Recognition of an HTH cro/C1-type domain protein by a helical minibinder

A methionine, its flexible nonpolar side chain exposed on a helix, marks the binding site on this target, an HTH cro/C1-type domain-containing protein from Pseudomonadota. Around it lie other helical residues, proline-containing loops and several charged side chains. The binder is a 65-residue miniprotein that faces the site with two helices and the loop between them. All structures and binding effects described here are computed, and none has been measured.

Target sequence: MRLQEIGGLIRKARTAHGLTQAGLAESAGLSRTTLNQLENGLFPDLGVKKMQNVLDRLGLDLSVVPSPKSRGPDYVRMACVTANVPYRHALTEDELVHALLSGKVPRNRGPHLRRLFEEAPRALLDGLALQVGGWARPGKVASNLARLSQALNISQ

Starting binder sequence: SLSVEEKLEEIEEYREQMERNLEELRELFEENGLENEETDEFVERKEEEFAEYIDYLKEYVRENQ

Predicted complex (target, then binder):
């Protein structure tokens, strides 16, 4: 599980409990801005105790399990390795995911993203959008891809 | 400032790193069920383009000593 997936689960549970972001943030000792970033997969480093407080308010629990041997295709990893050919300074998976969830080009990574979006096989790009799209509200990643393409001056 | 030999050595390190990245990509496509004619051709094209770029870099360094 990627940490960005937890944010979507929190949003789903919060709405199911009829809570506002402000209400949940107050009860868990967080600012509304921090909770909003957490739910959108854009959060800063949040300590485990604060995460537990949020989850407790939602009737959720943390558990430690062995990593599964298979989670389906890892499009994020494939896309990063693709984007990093010919570049010695690597685009990280977290940078790629953050770009897709925010619509913002990571610092000094414009060439990596431009090459990825212009040259990668369509099946890879479609799978990437689908995988990361599952972590966000419907249409968010598609909208952000358009914003990234515009910022990178990609024509298609 | 780097000597010609030092520059060629850096180019070879770069070539080796990218060769490992391309092999990793091929393995990832296979492991993740994306290995097909399109992705095979993509990797082959990148291998060829990169090999040509490395030859260009080495020739440039040798010619501009």
């Amino acid at each position: 599980m990627r940490l960005q997936e937890i944010g979507g689960l929190i949003r789903k549970a919060r709405t199911a409990h009829g809570l506002t972001q402000a209400g949940l943030a107050e009860s868990a000792g967080l600012s509304r801005t921090t909770l909003n970033q957490l739910e959108n997969g854009l959060f800063p480093d949040l300590g485990v105790k604060k995460m537990q407080n949020v989850l407790d308010r939602l009737g959720l629990d943390l558990s430690v399990v062995p990593s599964p041997k298979s989670r389906g295709p890892d499009y994020v990893r494939m896309a990063c390795v693709t984007a990093n050919v010919p570049y010695r300074h690597a685009l990280t998976e977290d940078e790629l995911v953050h770009a897709l969830l925010s619509g913002k080009v990571p610092r000094n990574r414009g060439p990596h993203l431009r090459r990825l979006f212009e040259e990668a096989p369509r099946a890879l790009l479609d799978g990437l959008a689908l995988q990361v799209g599952g972590w966000a509200r419907p249409g968010k990643v598609a909208s952000n891809l358009a914003r990234l393409s515009q910022a990178l001056n990609i024509s298609q | 400032s780097l000597s010609v030999e030092e520059k060629l050595e850096e180019i070879e390190e770069y070539r080796e790193q990218m060769e490992r990245n391309l092999e990793e990509l091929r393995e990832l496509f296979e492991e993740n069920g994306l290995e097909n004619e399109e992705t095979d051709e993509f990797v082959e094209r990148k291998e060829e383009e990169f090999a040509e770029y490395i030859d260009y870099l080495k020739e440039y360094v040798r010619e501009n000593q």

The methionine is target M78, and in the starting complex binder residues L28, F29, N32 and L34 surround it. The binder's first helix also runs past target V81 and T82 to the loop from V85 to R88, while its second helix faces the target stretch from E119 to R122. Each trial makes one or two substitutions in the best design so far and is judged against that design.

Trial 1. L25H in the binder's first helix, together with K46I in its second, is expected to lower affinity for the target. H25 keeps the leucine's contacts with target V81 and T82, reaches V85 and hydrogen-bonds to T82. I46 rests against target R115 but gives up the lysine's salt bridge to E119. Elsewhere, binder N21 gains backbone hydrogen bonds, while the polar links to target R77 and D74 disappear. The new bonds apparently do not repay the losses, though the cost cannot be assigned to either substitution. Neither is kept.

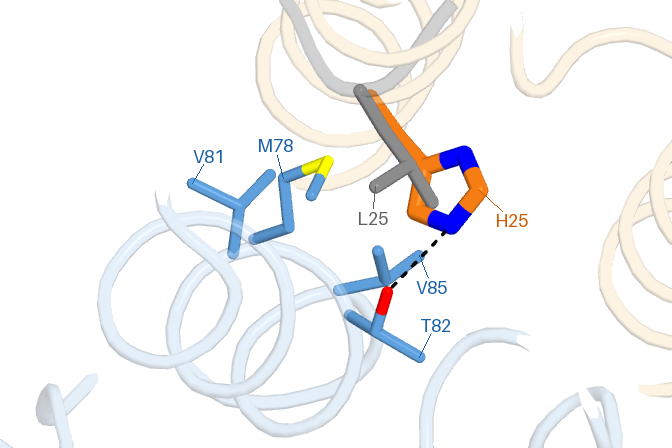
L25H beside target M78, V81, T82 and V85, with the old side chain in gray, the new one in orange and target residues in blue. Each close-up shows one of several predicted models, with close polar atoms joined by dashes; the text counts only contacts that most of the models share.

Trial 2. In silico, F29I in the first helix and L34D in the connecting loop should sharply lower affinity. Both original side chains lie against target M78 and L124. The smaller I29 only grazes M78, and D34 retains just Y75, to which it now hydrogen-bonds. Binder L25 also loses its hold on target V81 and T82. The pair probably uncovers a nonpolar patch while placing a charge beside it, and both substitutions are dropped.

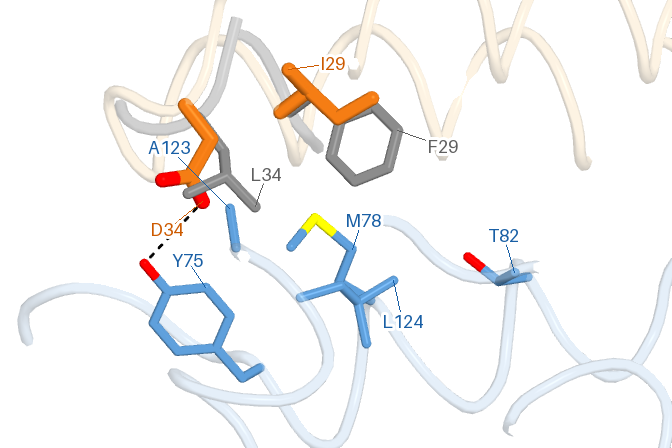
L34D and F29I with target Y75, M78, T82, A123 and L124.

Trial 3. Taken on its own, L28Q in the first helix is predicted to disfavor binding strongly. The leucine spans target R77, M78 and V81. With glutamine, the complex cannot be modelled reliably, so no new contacts can be described. A reasonable inference is that a polar amide is a poor replacement for hydrocarbon against methionine and valine. L28 stays.

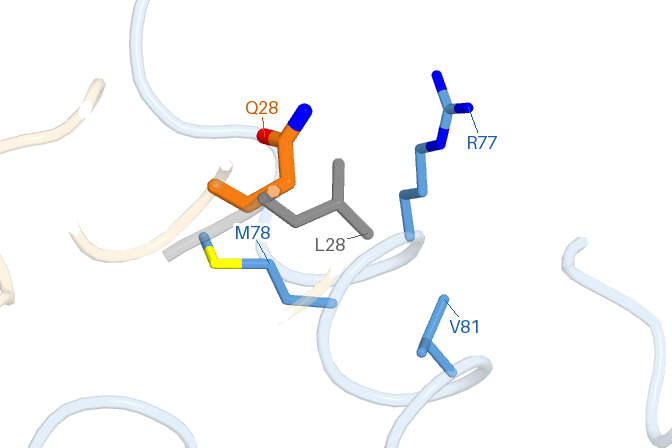
L28Q with target R77, M78 and V81.

Trial 4. The binder bearing L25V in the first helix and F42H in the second is predicted to engage the target far less tightly than the best design so far. V25 still touches target V81 and T82. F42 had lain across target T82, E119, A120 and P121, whereas H42 hydrogen-bonds to T82 and the E119 backbone and loses A120. Binder K46 also leaves its salt bridge with E119 for T82 and V85. Reduced nonpolar coverage may be responsible, at either position or both, and the pair is set aside.

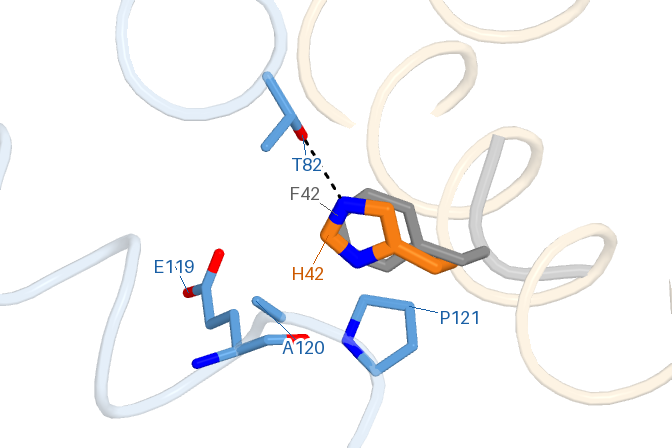
F42H with target T82, E119, A120 and P121.

Trial 5. Swap in E24M on the first helix, and the modelled binder binds much like the best design so far. The glutamate forms a salt bridge with target R77 and touches V81, while methionine only brushes them. The salt bridge seems to contribute little on balance, perhaps because water competes well for charges at the rim of an interface. With no gain, E24 remains.

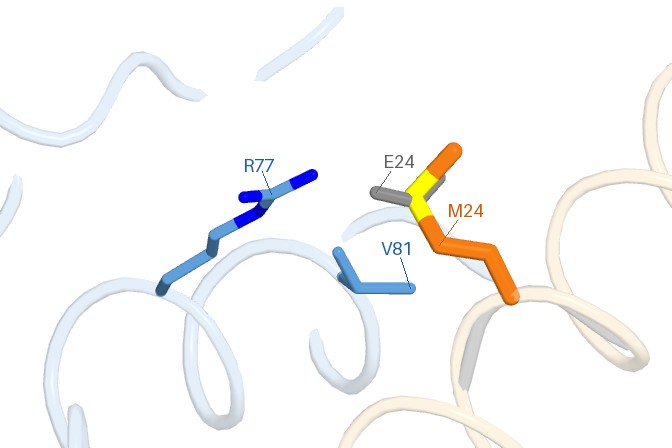
E24M with target R77 and V81.

Trial 6. N21R in the binder's first helix is expected to raise affinity for the target. The short asparagine scarcely reaches target V81, N84 and V85. Arginine lies against N84 and hydrogen-bonds to the backbone of N84 and Y87. Its length and its guanidinium group, a good donor to backbone carbonyls, probably let it secure the place where the target's helix gives way to a loop. N21R is carried forward into the new best design so far.

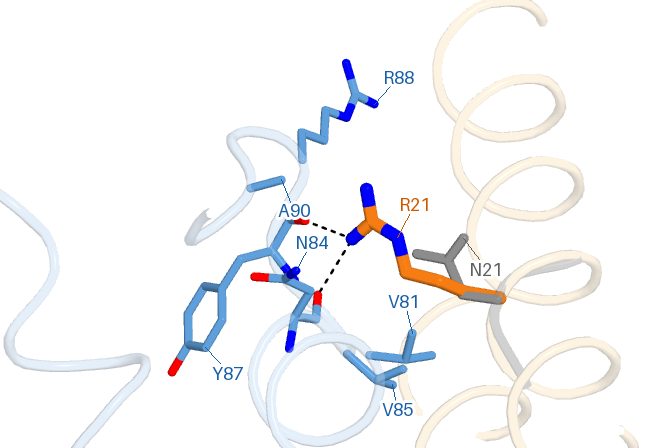
N21R with target V81, N84, V85, Y87, R88 and A90.

Trial 7. In silico, N32D at the end of the first helix should greatly lower affinity. Aspartate keeps the contacts with target P73 and M78 but loses the hydrogen bond to the D74 backbone, and binder L28 slips off target V81. The two side chains are nearly identical in shape, which points to chemistry as the cause: the carboxylate lacks the amide's donor group and brings negative charge close to D74. N32 is retained.

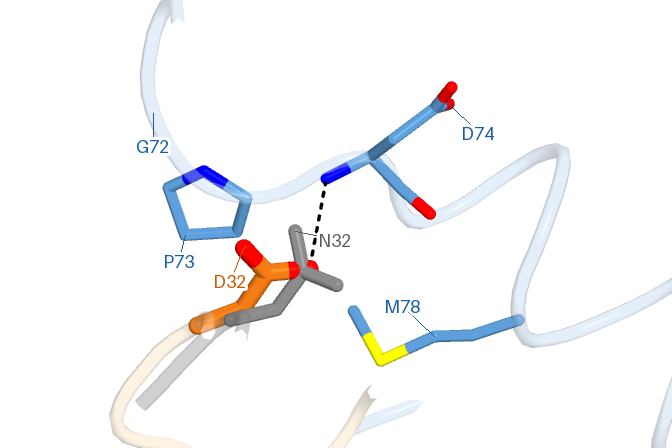
N32D with target G72, P73, D74 and M78.

Trial 8. Taken together, M18N in the first helix and F42L in the second appear binding-neutral in the prediction. N18 preserves the contact with target P86 and adds a hydrogen bond to its backbone. L42 holds target E119 and P121 but not T82 or A120. Binder Q17 and K46 gain hydrogen bonds to the target backbone, while E38 loses its bond to R122. Gains and losses may cancel, or each substitution may matter little. The pair is not adopted.

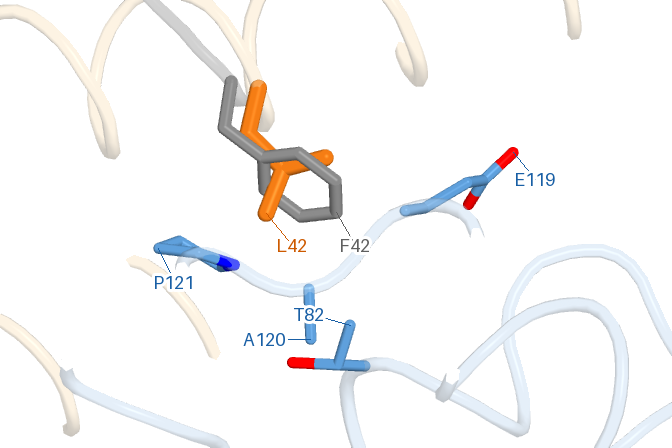
F42L with target T82, E119, A120 and P121.

Trial 9. The binder bearing F50L in its second helix is computed to engage the target about as tightly as the best design so far. Phenylalanine touches target P86, whereas leucine makes no lasting contact, and a salt bridge appears between binder E49 and target R115. Either the ring's contact with proline is worth little or the new ion pair makes up for it. F50 stays.

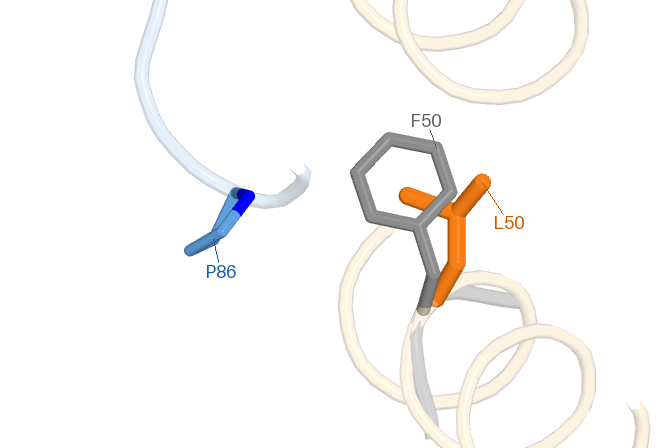
F50L with target P86.

Trial 10. Swap in R21Q on the first helix, and the binder is predicted to end up weaker. The arginine's hydrogen bonds to the backbone of target N84 and Y87 vanish, and glutamine only skims V81, N84 and V85, much as the original asparagine did. Both amides thus fall short, which supports the idea that this position rewards arginine's reach and donor groups. R21 is kept.

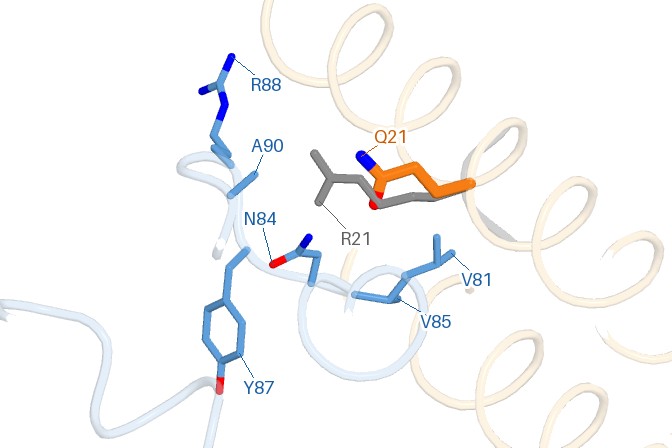
R21Q with target V81, N84, V85, Y87, R88 and A90.

Trial 11. Y14F and N32E, both in the binder's first helix, are expected to lower affinity. F14 still lies against target R88 but, lacking a hydroxyl, loses the hydrogen bond to the P86 backbone. E32 maintains a bond to the target D74 backbone and contact with M78, while shifting from P73 onto D74. Binder E24 also parts from target R77 and V81. An unfavorable charge near D74 would agree with trial 7, but this pair does not separate that effect from the missing hydroxyl. Neither substitution is kept.

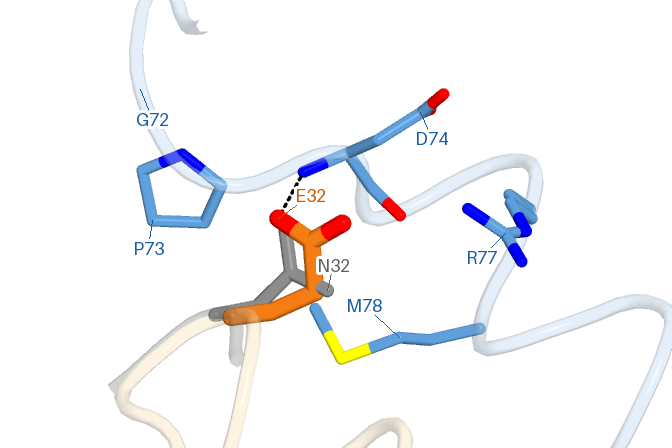
N32E with target G72, P73, D74, R77 and M78.

Trial 12. In silico, L34Y in the loop and E38S in the second helix should lower affinity by a wide margin. L34 fits among target Y75, M78 and L124, and E38 touches P121 and hydrogen-bonds to the R122 backbone. The variant yields no trustworthy bound structure, so contacts cannot settle the cause. Tyrosine may be too bulky for the leucine's place, or serine too short to reach R122. Both are discarded.

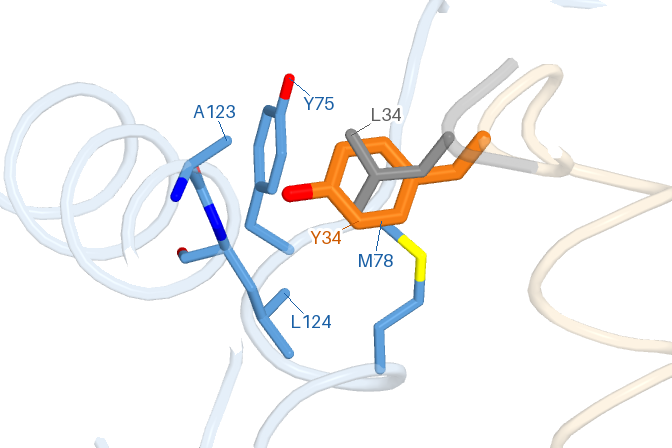
L34Y with target Y75, M78, A123 and L124.

Trial 13. Taken as a pair, Q17L and M18N in the first helix are predicted to favor binding. Glutamine hardly meets target R88, but L17 settles against it, plausibly using the hydrocarbon part of the arginine side chain. N18 again keeps the methionine's contact with target P86 and adds a backbone hydrogen bond. Binder E24 loses its contact with target V81. M18N had a different partner in trial 8 and neither substitution is tested alone, so the credit belongs to the pair. Both join N21R in the best design so far.

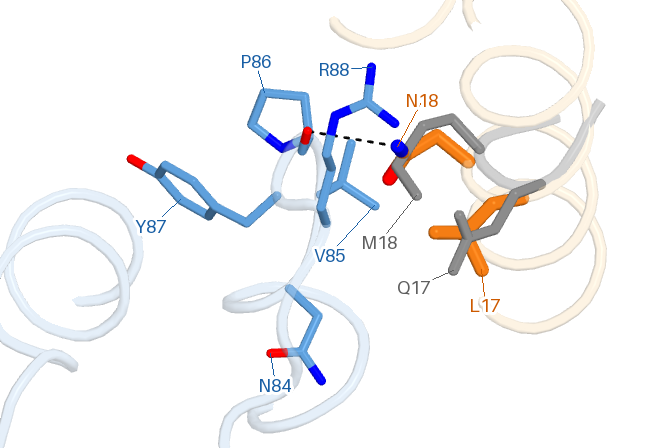
M18N and Q17L with target N84, V85, P86, Y87 and R88.

Trial 14. The binder bearing Y14I in its first helix is expected to engage the target about as tightly as the best design so far. Isoleucine stays against target R88 but gives up both the packing and the hydrogen bond at P86. Meanwhile binder E13 forms a salt bridge with R88, and binder Y53 comes into contact with P86. These neighbors may compensate, making the tyrosine's hydrogen bond dispensable here. Y14 is left in place.

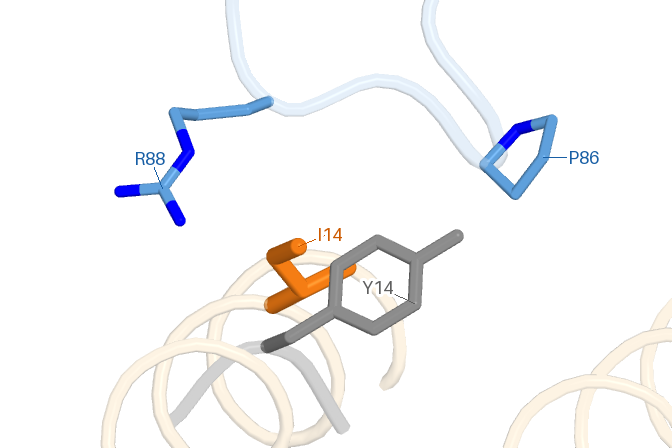
Y14I with target P86 and R88.

Trial 15. Swap in F50Y on the second helix, and the computed result is a much weaker binder. Tyrosine touches target V85 as well as the P86 that phenylalanine met, yet binder N18 loses both its hydrogen bond and its packing at P86. Since leucine was tolerated in trial 9, the likely trouble is the added hydroxyl, which may crowd this corner and displace N18. F50 is retained.

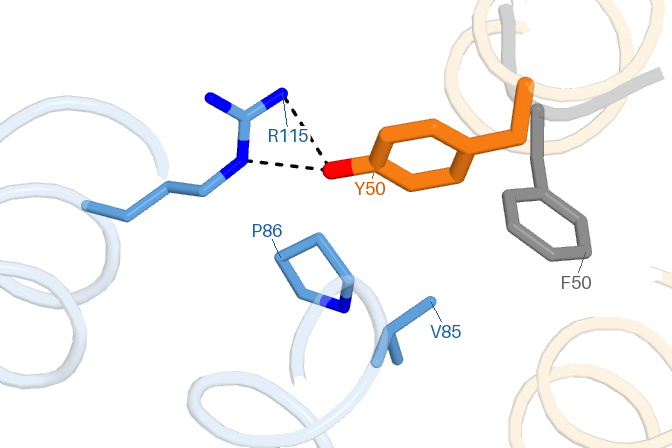
F50Y with target V85, P86 and R115.

Trial 16. F42Q and K46E in the binder's second helix are expected to lower affinity substantially. Q42 hydrogen-bonds to the target E119 backbone but loses all of the ring's packing across T82, E119, A120 and P121. E46 reverses the lysine's electrostatics, pairing with target R115 while sitting near the like charge of E119. Binder N18 also moves from target P86 to V85, and F29 from L124 to P121. Lost nonpolar contact at position 42 would fit trial 4, although the charge reversal may share the cost. Neither is adopted.

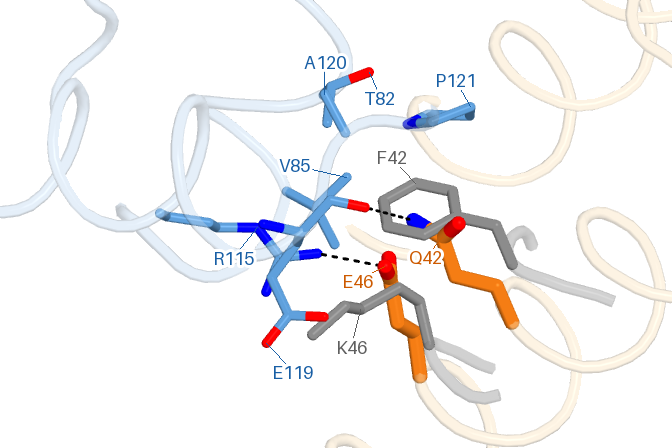
F42Q and K46E with target T82, V85, R115, E119, A120 and P121.

The best design overall is that of trial 13, which carries Q17L, M18N and N21R. It is predicted to bind far better than the starting design, and its interface is modelled with confidence.

Final binder sequence: SLSVEEKLEEIEEYRELNERRLEELRELFEENGLENEETDEFVERKEEEFAEYIDYLKEYVRENQ

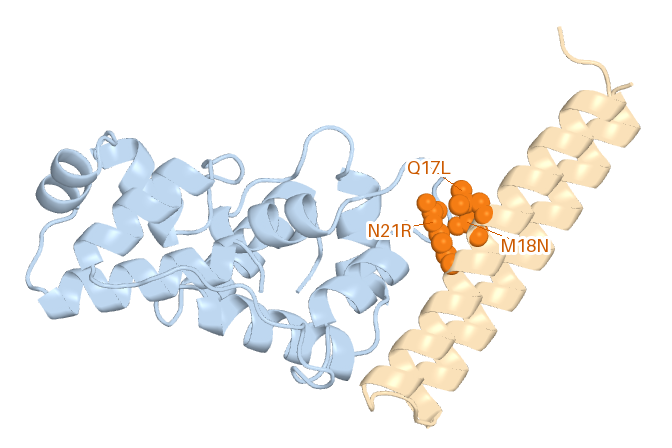
The final complex, with the target in pale blue, the binder in pale orange and the side chains changed by Q17L, M18N and N21R as orange spheres.

The predictions favor a binder that covers the target's nonpolar surface with nonpolar side chains. Binder L25, L28, F29 and L34 do this around target M78, V81 and L124, with the most direct evidence for L28. Position 42 appears to want a hydrophobic residue against the target stretch from E119 to P121: phenylalanine serves, and leucine is tolerated alongside M18N. Around this core, the predictions favor hydrogen bonds to the target's backbone, from a neutral asparagine at 32 to D74 and from a long arginine at 21 to N84 and Y87. Leucine at 17 with asparagine at 18 extends the interface along target P86 and R88.

Binder positions 14 and 24 allow some latitude, and position 50 accepts leucine but not tyrosine. The predictions argue against an acidic residue at 32 and against polar residues in the core. Every variant with a polar replacement at 25, 28, 34 or 42 is predicted to bind more weakly, although most also carry a second substitution. On this target, a new hydrogen bond appears most useful when the packing around it is preserved.